# Fitting a minibinder helix to RecX

The target is the regulatory protein RecX from Geobacteraceae: MEDEAAVFASALRLLARRDHSCHELERKLRSKGTPSGVIASVLERLAGLGYLDDRRFAERWAESAVAGMRCVGPRLRLELVRRGISEQIVSEVTAELLAVHEESDILTELLNRRFPDYSASRATQKETRRIIHYLQRRGFSIQAIMQALRATEGS

The starting design is a minibinder of 66 residues: SAEEAADVRSAELQAILAKALREFEFKDTKPTPEQKEKLRKFAAEYEASVGPEDKLVKQIKALIAL

Structure prediction before any mutation:
Amino acid sequence: MEDEAAVFASALRLLARRDHSCHELERKLRSKGTPSGVIASVLERLAGLGYLDDRRFAERWAESAVAGMRCVGPRLRLELVRRGISEQIVSEVTAELLAVHEESDILTELLNRRFPDYSASRATQKETRRIIHYLQRRGFSIQAIMQALRATEGS
Amino acid sequence: SAEEAADVRSAELQAILAKALREFEFKDTKPTPEQKEKLRKFAAEYEASVGPEDKLVKQIKALIAL
Repeated sequence: MEDEAAVFASALRLLARRDHSCHELERKLRSKGTPSGVIASVLERLAGLGYLDDRRFAERWAESAVAGMRCVGPRLRLELVRRGISEQIVSEVTAELLAVHEESDILTELLNRRFPDYSASRATQKETRRIIHYLQRRGFSIQAIMQALRATEGS
Repeated sequence: SAEEAADVRSAELQAILAKALREFEFKDTKPTPEQKEKLRKFAAEYEASVGPEDKLVKQIKALIAL
């Protein structure tokens, strides 16, 4: 029988390693065999103490993902939903990021870093399709991609 | 039990200190003198249980020194 105090301490140590959404922590405790009643009690207690906060988690996760050029737009939304973040928080957090991070600036920086030799005038169609696919997977709009690729013309 | 309570307390201190470290790093801010004193007390208590070579202890001491 797993004691609630032991589960609470274990959860605190997970949170010490990194921040978690409520859903992420619930899943980890469940995978360790913790009974659902104990999980609910522990999560409620942690939330009341400020150790769990889905809004804070979403803000920090999203900022890290965008600053690291890992994902934007629809892909960022998907990743937050996968982590159990409510649609309201997802919408608020993504809107706040758009106020600070311009899609075109992120895209230009990623192109320069990842594909420094790309030129729209010199590239093959296969090469261009590969780059478009790479950028689309990260959530960039096709319109922004095409504009950014054209800006490399004559470089 | 006393052993179980000590384990919970150690986990609490670890979480408090780690959360504080992440918060100041995220905001790119320095703790106020009041915040430093709070962190110093928590870090001293945590250090007594894990020793001075603990990574988190060292990180908090560095943060307080700024």

The site centres on a target helix that presents nonpolar Ala5, Phe8, Ala9, Leu12, Leu15 and Ala16, bordered by Arg13, Arg17 and Arg18. Nearby on the target are Tyr51, in a loop, and Arg56, Arg60 and Glu63, on another helix. The binder lays its first helix across this surface, and every swap below falls in that helix. All structures are models, and each verdict on binding comes from computation rather than measurement.

## The middle and C-terminal end of the binder helix

Binder Ala18 rests against target Ala16. What happens when A18S adds a hydroxyl to this small side chain?

Result: The swap is predicted to impair binding and is dropped. Ser18 keeps the contact and hydrogen-bonds to the backbone of target Ala16, while binder Glu4 loses touch with target Ala5. The new bond may not repay the cost of taking a hydroxyl out of water.

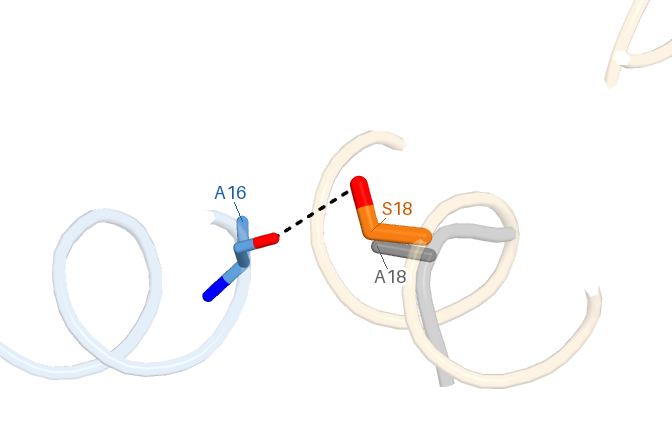
A18S beside target Ala16, with the old side chain in gray, the new one in orange and the target in blue. Throughout, dashed lines are the polar contacts of just the one model drawn; the description keeps to bonds found in a majority of the models.

Binder Arg22 hydrogen-bonds to the backbone of target Leu15 and Ala16 and lies against target Arg18. How does a charge reversal, R22E, play out?

Result: This candidate is predicted to bind far worse, and the starting design stays. No reliable bound arrangement emerges. A likely reason is that arginine donates hydrogen bonds to backbone carbonyls, which a charged glutamate cannot do.

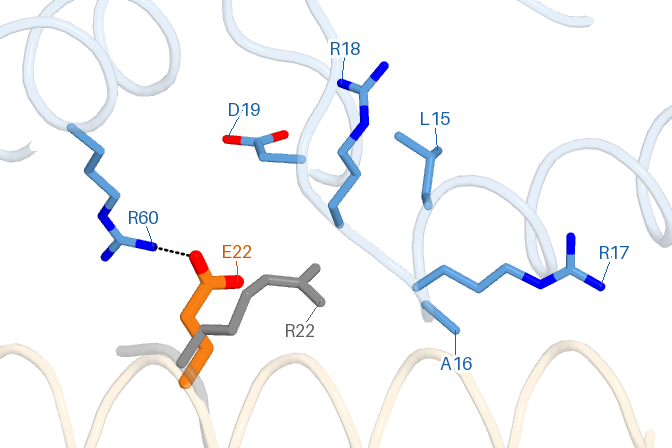
R22E among target Leu15, Ala16, Arg17, Arg18, Asp19 and Arg60.

Binder Gln14 also touches target Ala16. What comes of Q14N, which keeps the amide on a side chain one carbon shorter?

Result: The candidate underperforms severely in silico and is set aside. Its position on the target is uncertain, so contacts cannot explain the loss, though asparagine may lack the necessary reach.

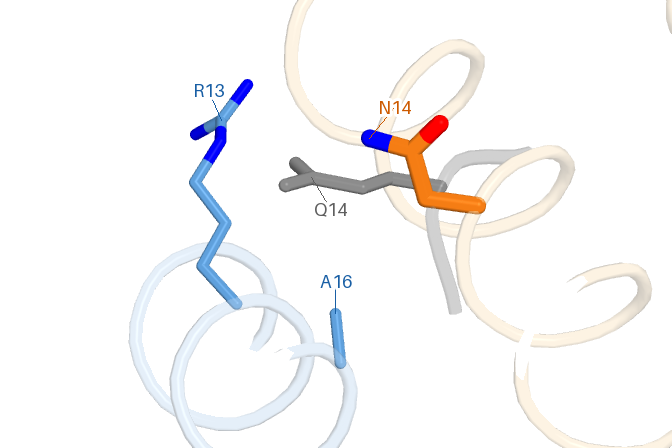
Q14N, overlaid on the earlier design's pose, with target Arg13 and Ala16.

Binder Phe26 lies against target Arg60 and Glu63. With such charged neighbours, what should we expect when F26N trades the ring for a small polar group?

Result: The swap is predicted to impair binding greatly and is not kept. Asn26 finds no lasting partner. Binder Asp7 also loses a backbone hydrogen bond with target Arg13, and binder Ala15 parts from target Leu12, suggesting that the ring helps seat the whole helix.

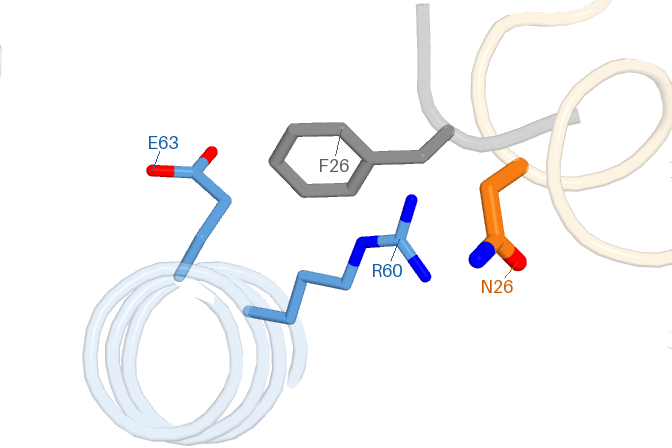
F26N with target Arg60 and Glu63.

And if F26Y gives that same ring, beside target Arg60 and Glu63, a hydroxyl?

Result: This candidate is predicted to bind better and becomes the best design so far. Tyr26 leans on target Arg60, though no longer on Glu63. A more polar ring may suit the charged surroundings, but no new bond from the hydroxyl accounts for the gain.

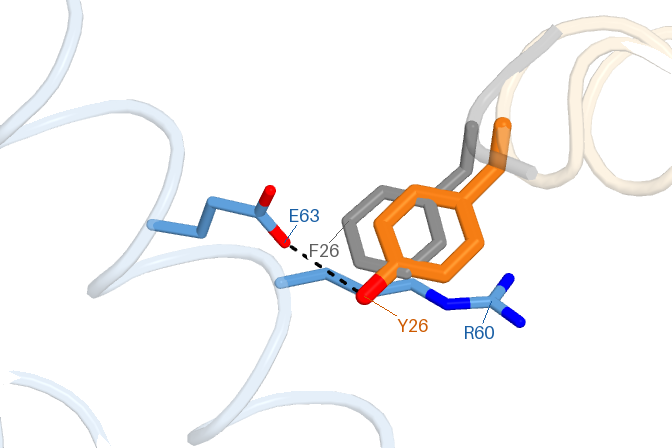
F26Y with target Arg60 and Glu63.

Binder Ser10 only grazes target Arg13, while binder Tyr26 rests on target Arg60. What follows when S10K and Y26R make both positions positive?

Result: Together they are predicted to impair binding sharply, and neither is retained. Lys10 makes no consistent contact, Arg26 lies against the like-charged target Arg60, and binder Gln14 loses a hydrogen bond it had gained to target Arg13. Repulsion from this arginine-rich surface is plausible, but the blame cannot be assigned to either swap.

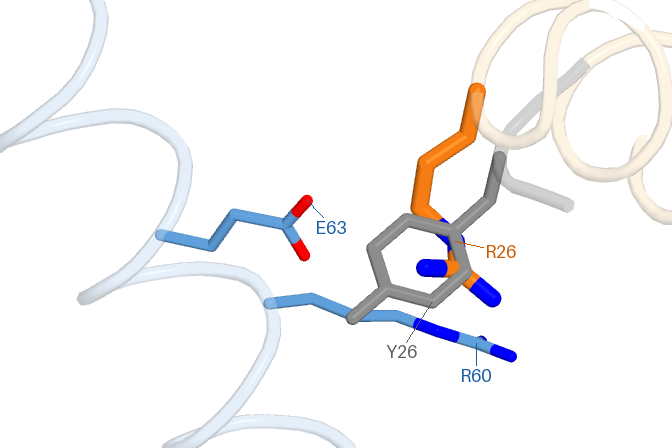
The Y26R swap with target Arg60 and Glu63.

## The polar side chains along the helix

In the best design so far, which carries only F26Y, binder Gln14 hydrogen-bonds to target Arg13 and touches target Ala16. How does an aromatic ring, Q14F, fare there?

Result: The candidate is predicted to bind much worse, so Gln14 stays. The binder cannot be placed with confidence. Phenylalanine cannot make the amide's hydrogen bond, and it may also be too broad for the space.

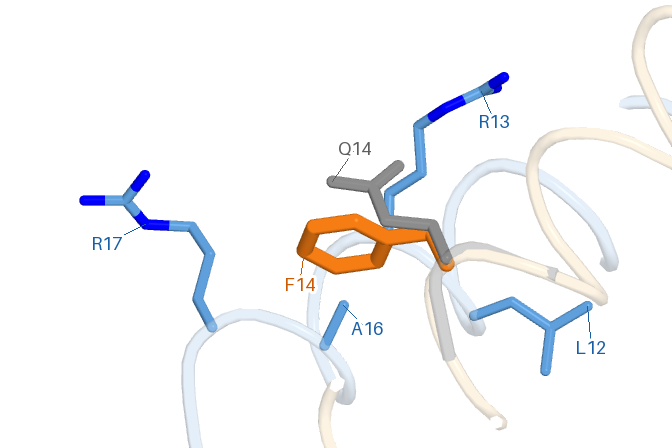
Q14F, overlaid on the earlier design's pose, with target Leu12, Arg13, Ala16 and Arg17.

Binder Arg22 still holds the backbone of target Leu15 and Ala16, alongside target Arg18. What does R22E do now that the binder has Tyr26?

Result: It again underperforms heavily in silico and is discarded. This time Glu22 can be located, just brushing target Asp19 and Arg60, and the backbone bonds are gone. Opposite charge alone seems a poor substitute for them.

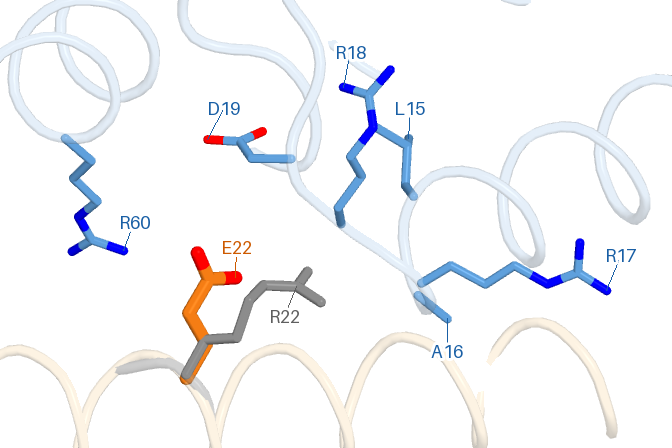
R22E with target Leu15, Ala16, Arg18, Asp19 and Arg60.

Asparagine is neutral and can donate hydrogen bonds. What if R22N puts it in the place from which arginine reaches the target backbone?

Result: This swap, too, is predicted to impair binding greatly, and Arg22 remains. Asn22 has no stable contact with the target. The position probably needs length as well as a donor group.

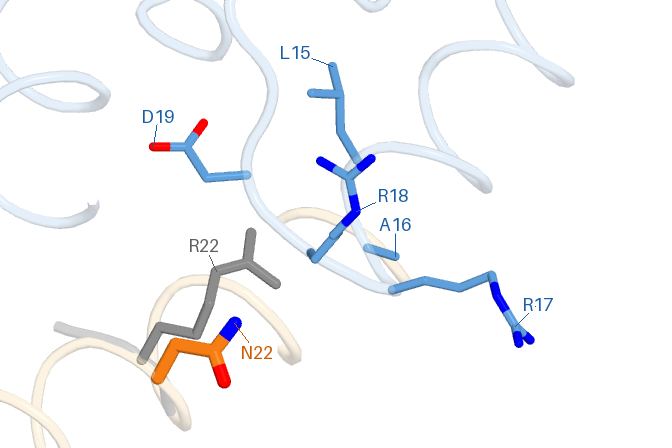
R22N beside target Leu15, Ala16, Arg17, Arg18 and Asp19.

Binder Glu4 sits near the like-charged target Asp3, and binder Glu23 forms a salt bridge with target Arg60. What is the net effect of removing both charges with E4F and E23Q?

Result: The pair is predicted to bind far worse and is dropped, with no dependable model of the complex. Losing the salt bridge may outweigh any relief from repulsion, although the new ring could also be responsible.

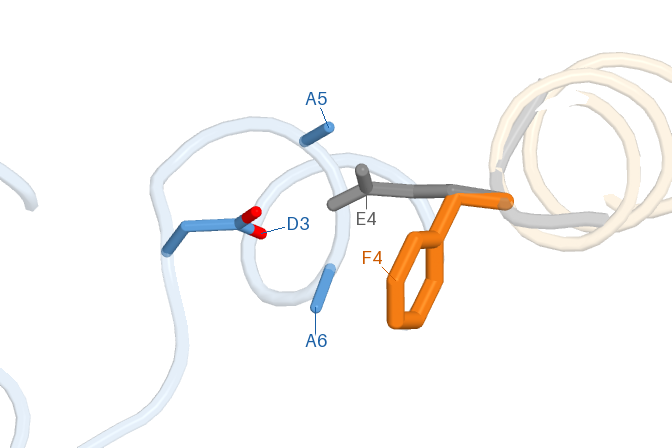
E4F, overlaid on the earlier design's pose, with target Asp3, Ala5 and Ala6.

## The face against target Leu12 and Tyr51

Binder Ala11 sits among target Ala9, Leu12 and Arg13. What does A11E do by bringing a negative charge next to that arginine?

Result: The candidate underperforms by a wide margin in silico and is not kept. No trustworthy placement is found. Glutamate probably crowds a close junction between helices and buries a charge there.

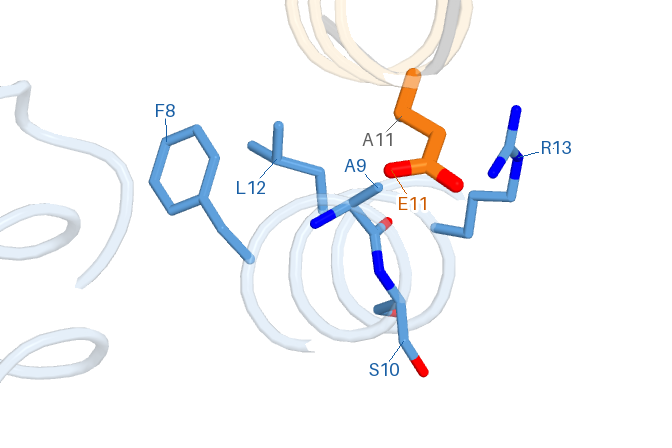
A11E, overlaid on the earlier design's pose, with target Phe8, Ala9, Leu12 and Arg13.

How about A11M, which offers the same target Ala9, Leu12 and Arg13 a flexible, nonpolar side chain?

Result: Methionine is also predicted to impair binding severely, so Ala11 stays. The bound arrangement is again uncertain. Since both a charged and a nonpolar replacement lose, size is the likeliest shared problem.

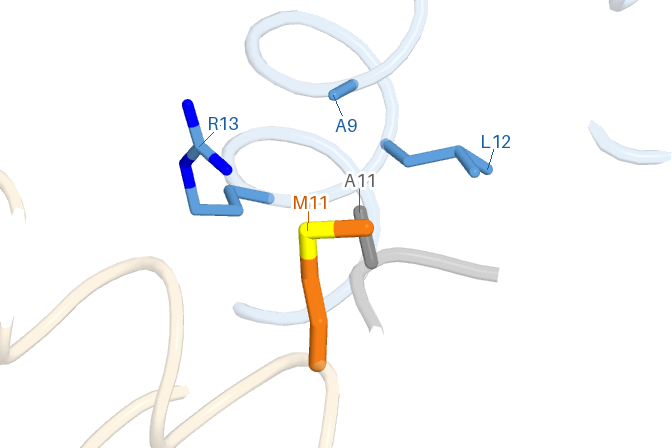
A11M with target Ala9, Leu12 and Arg13.

One turn along, binder Ala15 touches target Leu12 and Tyr51. What happens when A15L enlarges this alanine?

Result: The swap is predicted to improve binding and joins F26Y in the best design so far. Binder Leu15 meets target Leu15, Ala16 and Tyr51. Meanwhile binder Glu12 leaves target Leu12 to rest on target Tyr51 and hydrogen-bond to it. Leucine appears to cover nonpolar surface that alanine cannot reach.

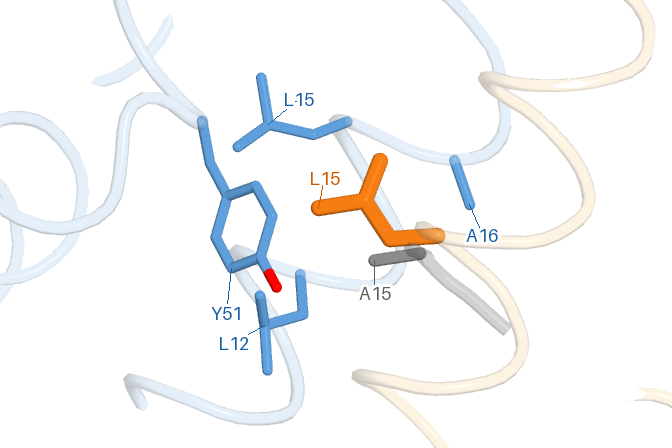
A15L among target Leu12, Leu15, Ala16 and Tyr51.

Binder Lys19 lies on target Tyr51, close to the positive target Arg56, and binder Tyr26 lies on target Arg60. What do K19M and Y26R do together?

Result: This candidate outperforms the best design so far in silico, and both swaps are carried forward. Met19 keeps the contact with target Tyr51 without bringing a charge near Arg56. Binder Arg26 sits against the like-charged target Arg60 but now forms a salt bridge with target Glu63. Either change could help, and neither is tested alone. Y26R also appeared in a losing pair, so its value may depend on the rest of the binder.

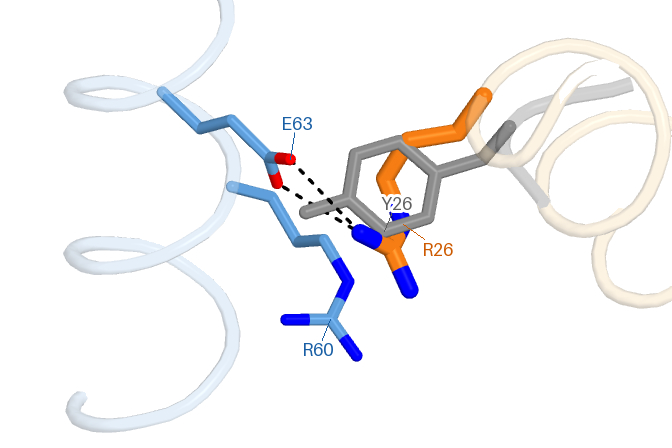
Y26R beside target Arg60 and Glu63.

## The helix start and the neighbours of target Ala16

Binder Glu4 touches target Ala5 near the negative target Asp3, and binder Ala18 touches target Ala16. Where do E4N and A18V take the design?

Result: Binding is predicted to be essentially unchanged, and the swaps are not adopted. Asn4 hydrogen-bonds to target Asp3 and still meets Ala5, while Val18 stays against target Ala16. Both swaps may be tolerated, or their effects may cancel.

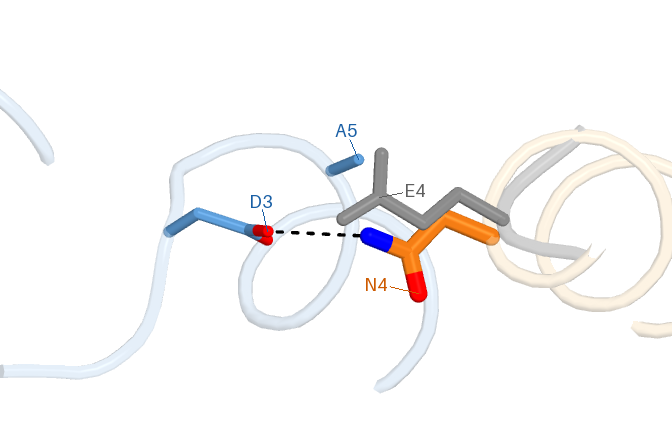
E4N with target Asp3 and Ala5.

Binder Glu4 thus remains beside target Asp3 and Ala5, and binder Glu12 touches and hydrogen-bonds to target Tyr51. What do you expect from E4W with E12P?

Result: The candidate is predicted to bind far worse and is discarded, with no convincing bound structure. Proline lacks the backbone NH that a helix relies on and cannot replace glutamate's bond to the tyrosine. That makes it the natural suspect, but the bulky tryptophan may contribute.

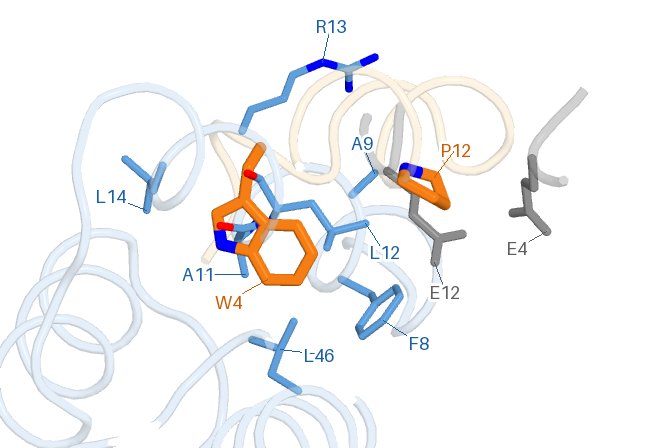
E12P and E4W, overlaid on the earlier design's pose, with target residues including Phe8, Ala9, Leu12 and Arg13.

Binder Gln14 now touches target Ala16 without a hydrogen bond to target Arg13. How does Q14W fare in this setting?

Result: It underperforms badly in silico, and glutamine stays. For all its size, Trp14 only skims target Ala16. With asparagine, phenylalanine and tryptophan all losing here, glutamine's length and slim, flexible shape may matter more than its occasional hydrogen bond.

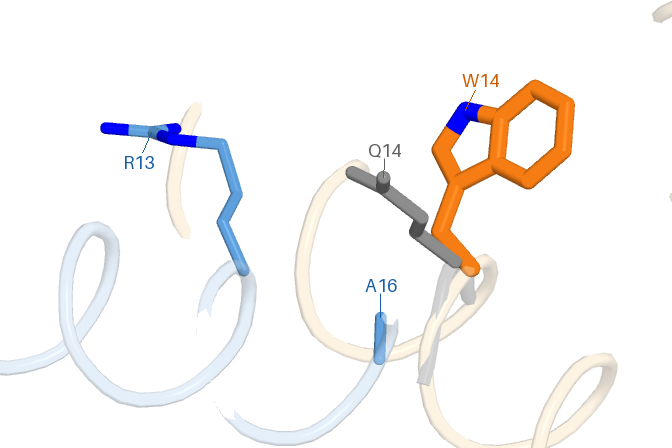
Q14W with target Arg13 and Ala16.

## The whole interface

The best design overall carries A15L, K19M and F26R, the last reached by way of tyrosine. It is predicted to bind far better than the starting design, and its interface is modelled with confidence.

Its sequence is: SAEEAADVRSAELQLILAMALREFERKDTKPTPEQKEKLRKFAAEYEASVGPEDKLVKQIKALIAL

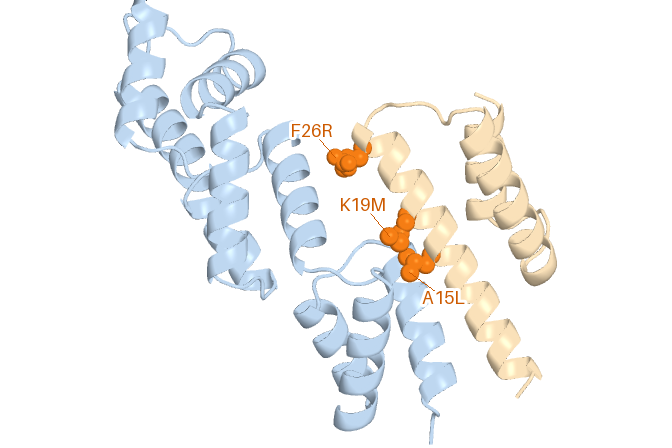
The final complex, with the target in pale blue, the binder in pale orange and the side chains that differ from the start as orange spheres.

So what does RecX want from a binder? The predictions favor a helix whose side chains match the room available. Binder position 11 should stay as small as alanine against target Ala9, Leu12 and Arg13, whereas position 15 benefits from a leucine reaching target Leu15, Ala16 and Tyr51. Beside target Ala16, the models prefer glutamine at binder position 14 and a small nonpolar residue at 18. They strongly favor binder Arg22, a long hydrogen-bond donor to the target backbone.

Around this core, the favored design meets target Tyr51 with Glu12 and an uncharged Met19, and forms salt bridges from binder Asp7 and Glu23 to target Arg13 and Arg60, respectively. Binder position 26 calls for a large side chain that lies along target Arg60: tyrosine, or arginine in the company of binder Leu15 and Met19.

The predictions argue against bulk at binder position 11, shorter or aromatic residues at 14, serine at 18, an acid or short amide at 22, and asparagine at 26. Lysine at 10, proline at 12, aromatics at 4 and loss of the charge at 23 also warrant caution, though the evidence against them comes only from paired swaps.